The target was a Cupin type-2 domain-containing protein.

Target sequence: MNKRRSFCSGFAVLLVSFTAMAQEQGVIKPQLLLSEIVQGMPRGEKQEVRVLTANFEPGDKTMLHTHRFPVTVYVLEGTFTLEMEGRDPVTVKAGQATTMPPFVKMTGYNRSKTDPLRLVLFNVSDPNAPYLDPVH

Starting minibinder sequence: MSKQMLKNYINMLRLDKRNLSEEELEEMSRDILESLEGDESKEEAIELFDEALEEVGEEDDGSDDLSDEEYEELYEKMKAVAEELQ

Backbone model:
Amino acid sequence: MNKRRSFCSGFAVLLVSFTAMAQEQGVIKPQLLLSEIVQGMPRGEKQEVRVLTANFEPGDKTMLHTHRFPVTVYVLEGTFTLEMEGRDPVTVKAGQATTMPPFVKMTGYNRSKTDPLRLVLFNVSDPNAPYLDPVH
Amino acid sequence: MSKQMLKNYINMLRLDKRNLSEEELEEMSRDILESLEGDESKEEAIELFDEALEEVGEEDDGSDDLSDEEYEELYEKMKAVAEELQ
């Protein structure tokens, strides 16, 4: 009579596998995407943090503008092309980031004719400062 | 400029409204609307703008900083500028 043998062994194997999977899933592995020393961060006692999303249809571009403080861009989907006056163009792909310097005239593009572009934009500014200034 | 870019600018104006004078807000709204490409009529520009505003409101997940009153004020200002364009 062998009723108490085979099923117990299978149950133990399942427990081991479950433990291994749970242990691997609990590891947090941060990845550095961008580290830049920037100029022009706000210096007051209080600052405002903004996080925005922006969506560009194929062929979309911004108006010509400046920022008063550094802006960080992270690309969720598509390819972002940044043209800045007096600088080489910058191309940022999905999963990558860059910074936009303050007081530089710039235009942001989705140059794809077919693919959407989705961005996350972060900045730290003086409280209530505008996000951008159009260039007339 | 596509409707999507107009929605991006509307969202930006919502964030900046607290700091802009009435005159500055009007100037920015005019610049945005004048950036529309093609031969849009005044009516087409207003309709595109109304659609963009409505879609922004529908896509809001409650993370927006603007009160209902502030949103309505921005809407009325931008609509008035759109009606002023020739």

All structures and binding changes were computed from modelled interfaces, not measured.

## Variant 1

Our model estimated that Asp16Met + Glu24Trp in the binder boosted binding. In helix 1, Met16 gave up aspartate's salt bridge to target Arg50 and hydrogen bond to the Tyr131 backbone, and lay against target Pro130 and Tyr131. In helix 2, where Glu24 had made no stable contact, Trp24 packed against target Pro130 and hydrogen-bonded to Asp133 and the Leu132 backbone. Covering this loop with larger nonpolar groups plausibly outweighed the lost bonds. The pair became part of the parent sequence.

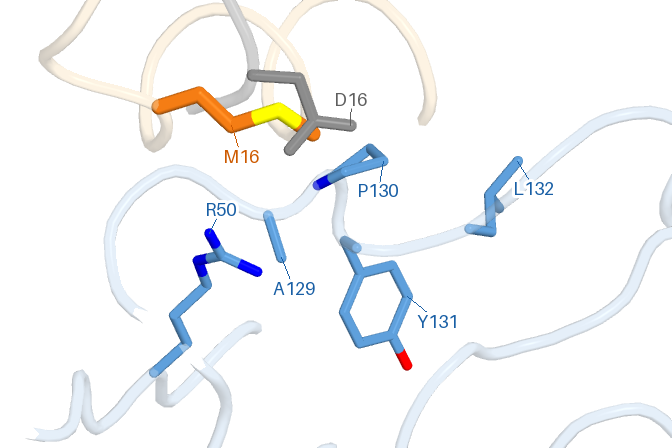
Asp16Met, with the old side chain in gray, the new in orange, and target Arg50 and Ala129 to Leu132 in blue. Only one of the repeated predictions is pictured each time, with dashes for its possible hydrogen bonds; the discussion ignores those that don't recur across predictions.

## Variant 2

For Asp31Asn + Asp64Ser, the predicted affinity held roughly steady. Asn31 in helix 2 stayed against target Met63 and Pro134 but lost aspartate's hydrogen bond to His136, and binder Met1 left target Met63. Binder loop position 64 had no lasting contact in either form. Neither mutation was kept.

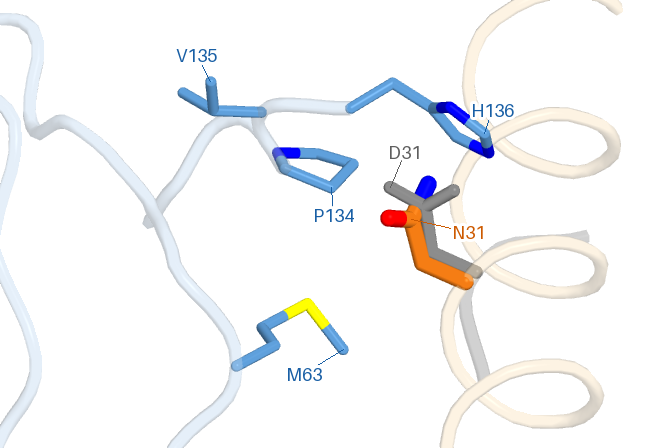
Asp31Asn beside target Met63, Pro134, Val135 and His136.

## Variant 3

Lys17Tyr was predicted to make the design bind better. Neither side chain at this helix 1 position engaged the target consistently. Binder Glu27 gained a hydrogen bond to target His136, but the contacts offered no direct explanation for tyrosine's effect. Tyr17 was carried forward.

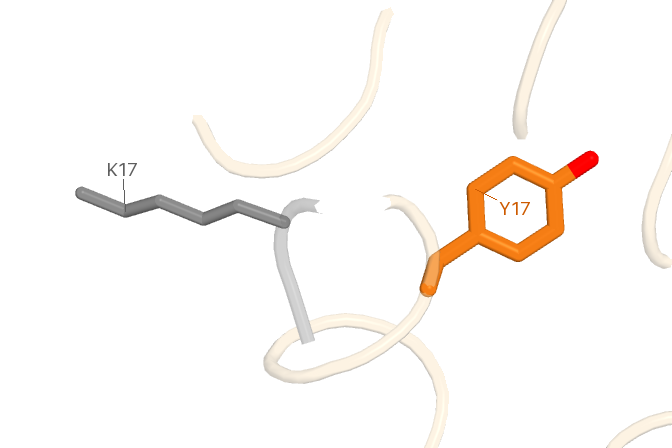
Lys17Tyr, with the old binder laid onto the new pose and no target residue close enough to draw.

## Variant 4

Asp31Asn alone gave computed binding about on par with the parent sequence. Packing against target Met63 and Pro134 again survived while the hydrogen bond to His136 disappeared, and binder Glu27 picked up target Pro134. That bond therefore seemed dispensable or easily compensated. The mutation was not retained.

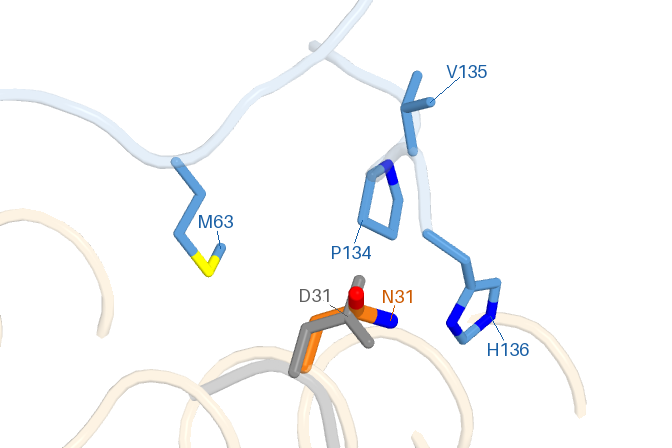
Asp31Asn with target Met63 and the Pro134 to His136 segment.

## Variant 5

Against the parent sequence, Asn19Leu + Ser35Phe was predicted to leave a far poorer binder. Asn19 in helix 1 had rested on target Asn128, and Ser35 in helix 2 on target Met63. The variant could not be placed reliably and was discarded. Phenylalanine may have crowded target Met63, or leucine may have suited its polar neighbour poorly.

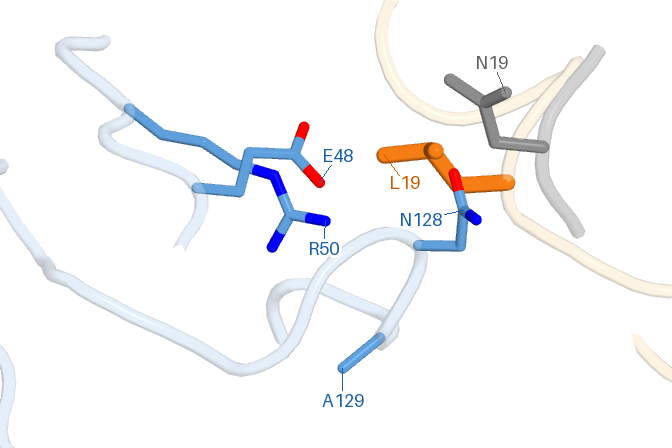
Asn19Leu laid onto the earlier pose, near target Glu48, Arg50, Asn128 and Ala129.

## Variant 6

Our model estimated that Trp24Val + Asp31Thr greatly diminished binding. No credible complex emerged, and both helix 2 mutations were dropped. Valine probably could not replace tryptophan's reach across target Pro130, Leu132 and Asp133, while threonine altered the contact point for target Met63, Pro134 and His136. Both new residues are also beta-branched, which tends to destabilize helices.

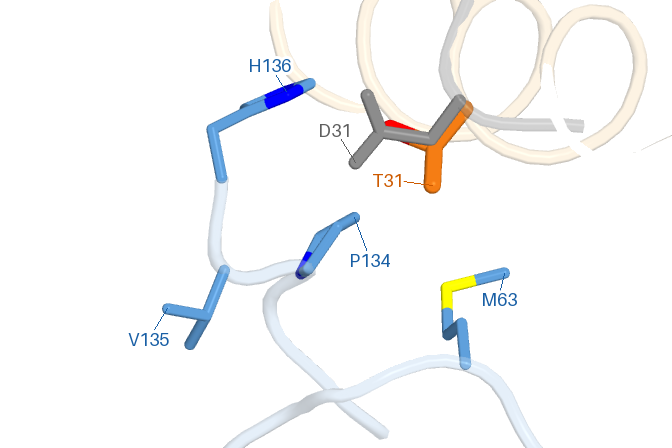
Asp31Thr near target Met63, Pro134, Val135 and His136.

## Variant 7

For Met5Gly, the predicted affinity declined steeply. Met5 in helix 1 had nestled against target Phe56, Asp60, Lys61 and Thr62, and without it the binder's position became uncertain. Glycine leaves no side chain to fill that surface and also loosens helices, so either effect could explain the loss. Met5 stayed.

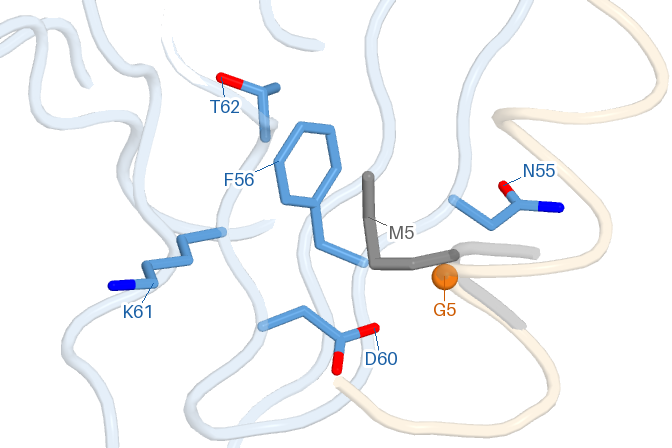
Met5Gly among target Asn55, Phe56, Asp60, Lys61 and Thr62.

## Variant 8

Ile32Leu made the design bind much worse in the model. Ile32 in helix 2 had only grazed target Met63, yet the leucine variant had no dependable binding geometry. So light a contact did not explain so large a loss, although altered packing within the binder was one possibility. Ile32 was retained.

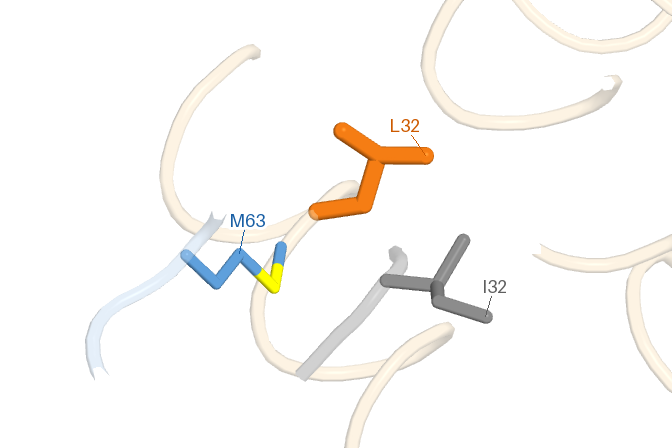
Ile32Leu next to target Met63.

## Variant 9

Leu20Val + Asp31Asn was computed to bind more tightly than the parent sequence. Val20, in the loop between the first two helices, preserved leucine's contact with target Pro130. Asn31 kept target Met63 and Pro134 but lost the bond to His136. Because Asp31Asn alone had been neutral in this background, the gain probably required Val20, whose smaller side chain may have fitted the proline more neatly. Both mutations were carried forward.

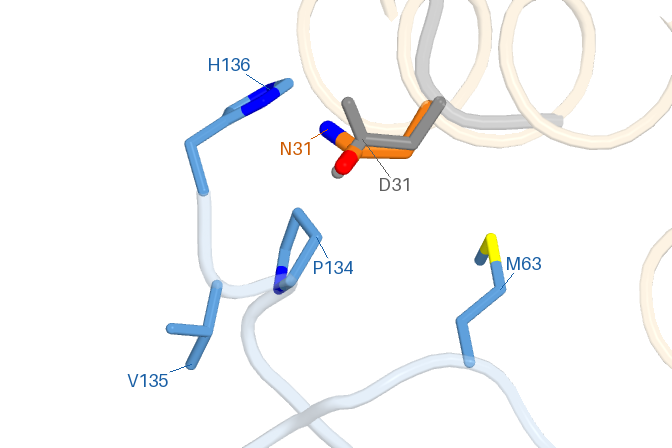
Asp31Asn facing target Met63, Pro134, Val135 and His136.

## Variant 10

Relative to the parent sequence, Ser2Met + Met5Arg was predicted to give a much weaker binder. No trustworthy arrangement was found, and the pair was rejected. Methionine lacks the hydroxyl with which Ser2, in the N-terminal loop, could hydrogen-bond to target Asp60. Arginine placed a charge where Met5 had met target Phe56, Asp60 and Thr62, possibly spoiling the packing despite the nearby acid.

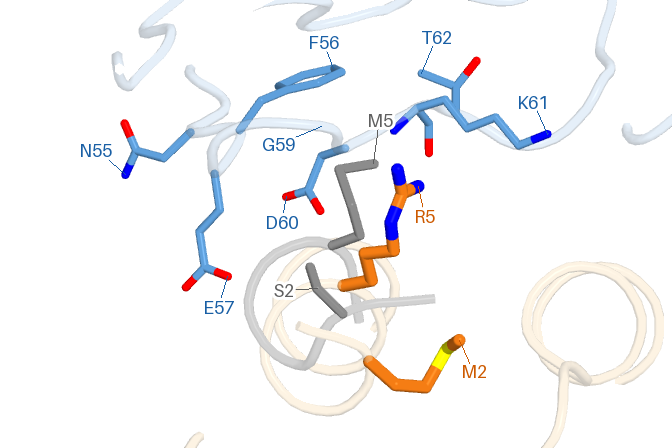
Ser2Met + Met5Arg laid onto the earlier pose, near target Phe56, Glu57, Asp60 and Thr62.

## Variant 11

Our model estimated that Met5Asp + Met16Val sharply reduced binding. These helix 1 mutations left the complex poorly defined and were not kept. Asp5 may have been repelled by target Asp60 while offering Phe56 little nonpolar surface. Val16 may have been too short to span target Arg50, Pro130 and Tyr131 as methionine had.

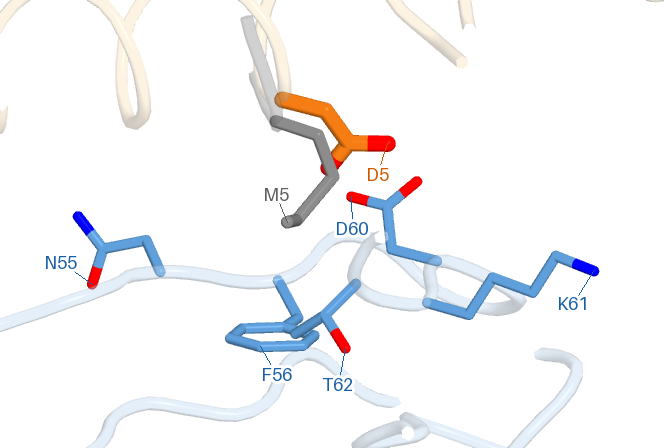
Met5Asp laid onto the earlier pose, near target Phe56, Asp60 and Thr62.

## Variant 12

For Glu34Tyr, the modelled affinity was essentially unchanged. Glu34 in helix 2 had merely brushed target His136, whereas tyrosine settled against it. Extra contact with this terminal residue apparently added little, and the parent sequence kept Glu34.

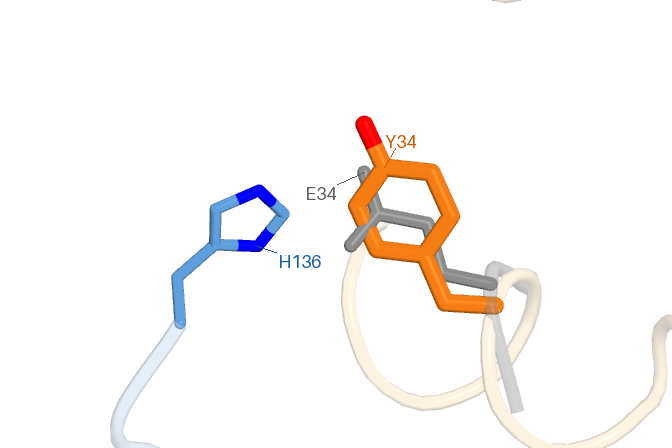
Glu34Tyr beside target His136.

## Variant 13

Met12Glu + Glu27Ile was predicted to make the design bind far worse. It yielded no convincing complex and was set aside. Met12 in helix 1 had lain against target Tyr131 and Leu132, a hydrophobic patch where burying a carboxylate would probably be costly. Glu27 in helix 2 had only skimmed target Pro134 and His136, but its replacement could also have contributed.

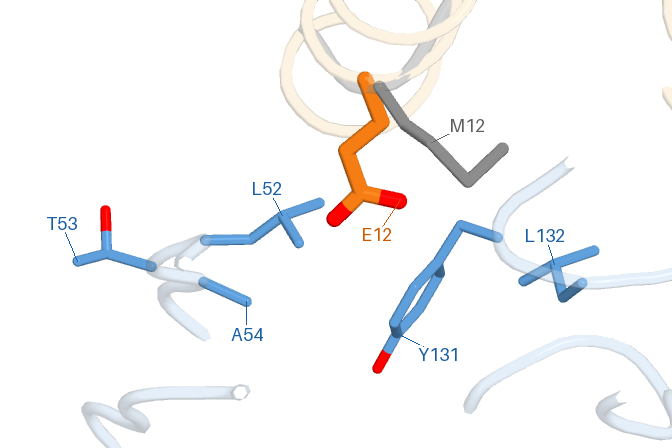
Met12Glu laid onto the earlier pose, near target Leu52, Ala54, Tyr131 and Leu132.

## Variant 14

Gln4His + Leu15Phe left computed binding about level with the parent sequence. In helix 1, His4 maintained contact with target Asn55 and Glu57 and added a hydrogen bond to the Asn55 backbone. Phe15 met target Leu52 as leucine had. Binder Met12 lost target Tyr131, perhaps offsetting any gain. Neither mutation was adopted.

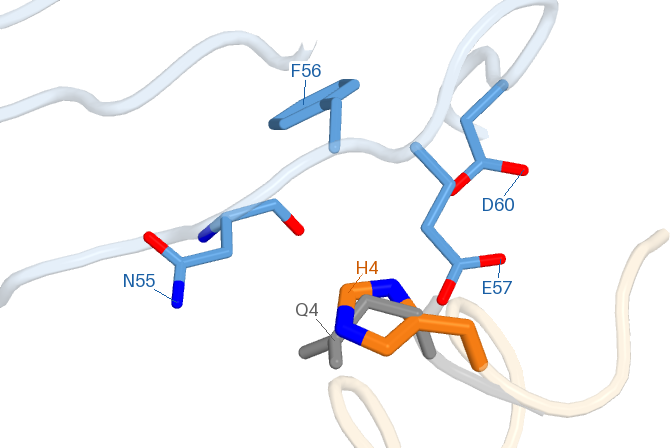
Gln4His with target Asn55, Phe56, Glu57 and Asp60.

## Variant 15

Against the parent sequence, Val20Phe was predicted to leave a poorer binder. The loop residue lost target Pro130 without finding another partner, and binder Ser35 separated from target Met63. Since leucine and valine had both reached the proline, the aromatic ring was probably too bulky for the site. Val20 remained.

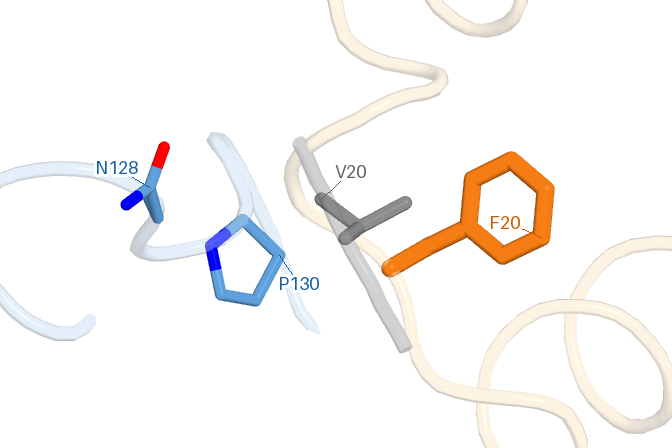
Val20Phe near target Asn128 and Pro130.

## Variant 16

Our model estimated that Ser2Lys + Glu27Thr severely weakened binding. The binder had no reliable placement, and the pair was dropped. Lysine may have failed to reproduce serine's short hydrogen bond to target Asp60, despite its complementary charge. Alternatively, threonine may have disturbed helix 2, where Glu27 had lightly touched target Pro134 and His136.

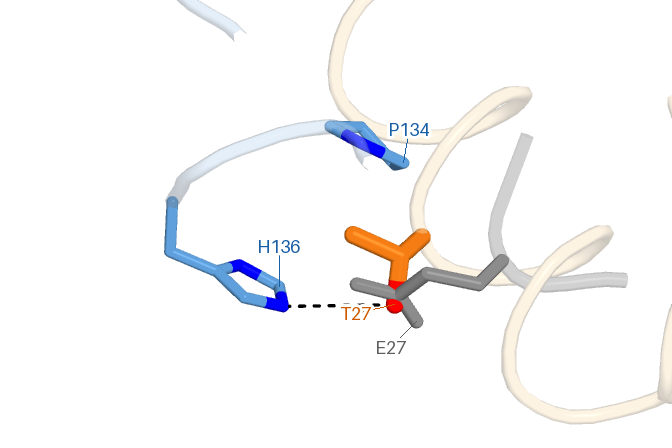
Glu27Thr beside target Pro134 and His136.

## Variant 17

For Tyr9Ala + Asn31Leu, the predicted affinity fell drastically. Tyr9 in helix 1 had leaned on target Met63 and hydrogen-bonded to its backbone, while Asn31 had contacted target Met63 and Pro134. Removing the ring and the polar amide together may have undermined this shared site. The variant lacked a well-defined bound structure and was discarded.

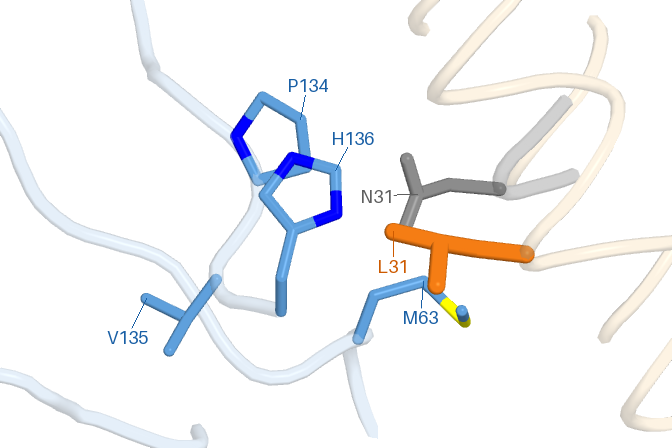
Asn31Leu with target Met63, Pro134, Val135 and His136.

## Variant 18

Trp24Arg made the design bind much worse in the model. Its orientation on the target became uncertain, so Trp24 was kept. Tryptophan had covered target Pro130 and hydrogen-bonded to Asp133 and the Leu132 backbone. Arginine can also donate hydrogen bonds, so the loss suggested a need for the broad, rigid indole, consistent with the earlier valine variant.

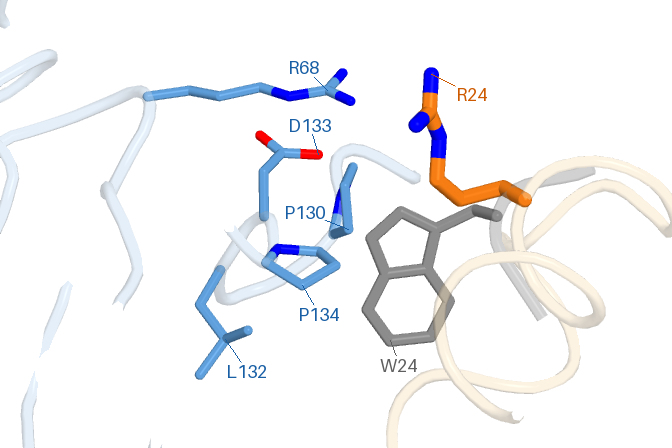
Trp24Arg laid onto the earlier pose, near target Arg68, Pro130, Leu132, Asp133 and Pro134.

## Variant 19

Met12Leu + Glu37Met was computed to bind more tightly than the parent sequence. Leu12 preserved methionine's packing against target Tyr131 and Leu132, while position 37 in helix 2 made no persistent contact before or after. Binder Met16 lost target Tyr131, and binder Trp24 lost its bond to target Asp133. The contacts did not explain the gain, which might reflect leucine's lower flexibility or a steadier helix. Both mutations were kept.

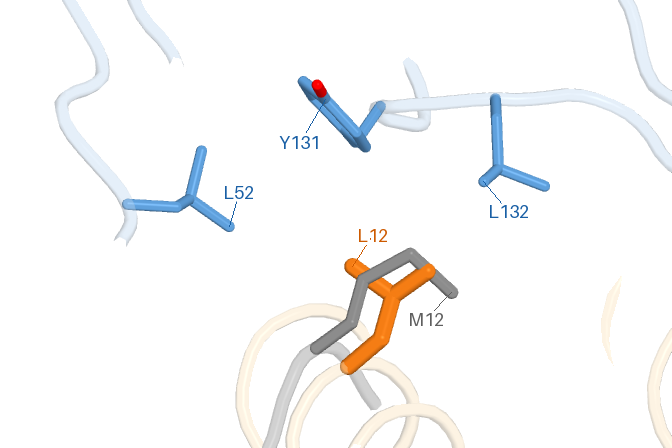
Met12Leu among target Leu52, Tyr131 and Leu132.

## The best design and the target's preferences

The best design carried Met12Leu + Asp16Met + Lys17Tyr + Leu20Val + Glu24Trp + Asp31Asn + Glu37Met. Its interface was modelled with confidence, and it was predicted to bind far better than the starting minibinder.

Final sequence: MSKQMLKNYINLLRLMYRNVSEEWLEEMSRNILESLMGDESKEEAIELFDEALEEVGEEDDGSDDLSDEEYEELYEKMKAVAEELQ

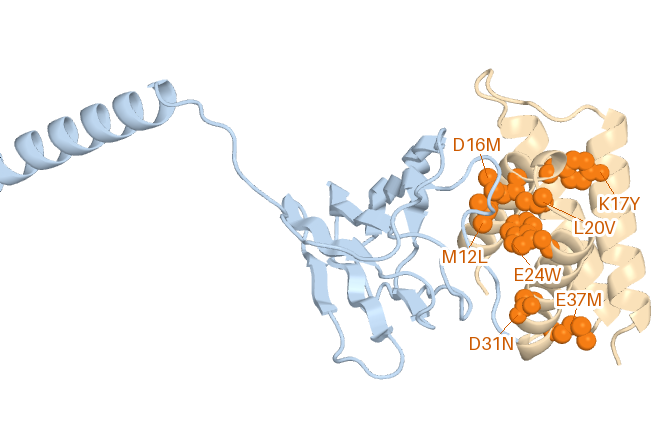
The whole final complex, with the target in pale blue, the binder in pale orange and side chains that differ from the start as orange spheres.

The predictions favored nonpolar coverage of the target's Pro130 to Leu132 loop: tryptophan at binder position 24, methionine at 16, leucine or methionine at 12, and a compact aliphatic residue at 20. At target Phe56, Asp60 and Thr62, they favored keeping binder Met5. Around target Met63, they preferred isoleucine to leucine at binder position 32 and accepted aspartate or asparagine at 31. Binder Ser2 and Tyr9 supplied hydrogen bonds that seemed worth preserving, although these residues, like those at 12 and 16, were changed only in double mutants. Binder Tyr17 helped without a direct contact.

The predictions disfavored glycine at binder position 5, phenylalanine at 20 and arginine at 24. Paired mutations also suggested avoiding charges at 5 and 12 and valine at 16 and 24, while new rings at 4, 15 and 34 brought no evident benefit.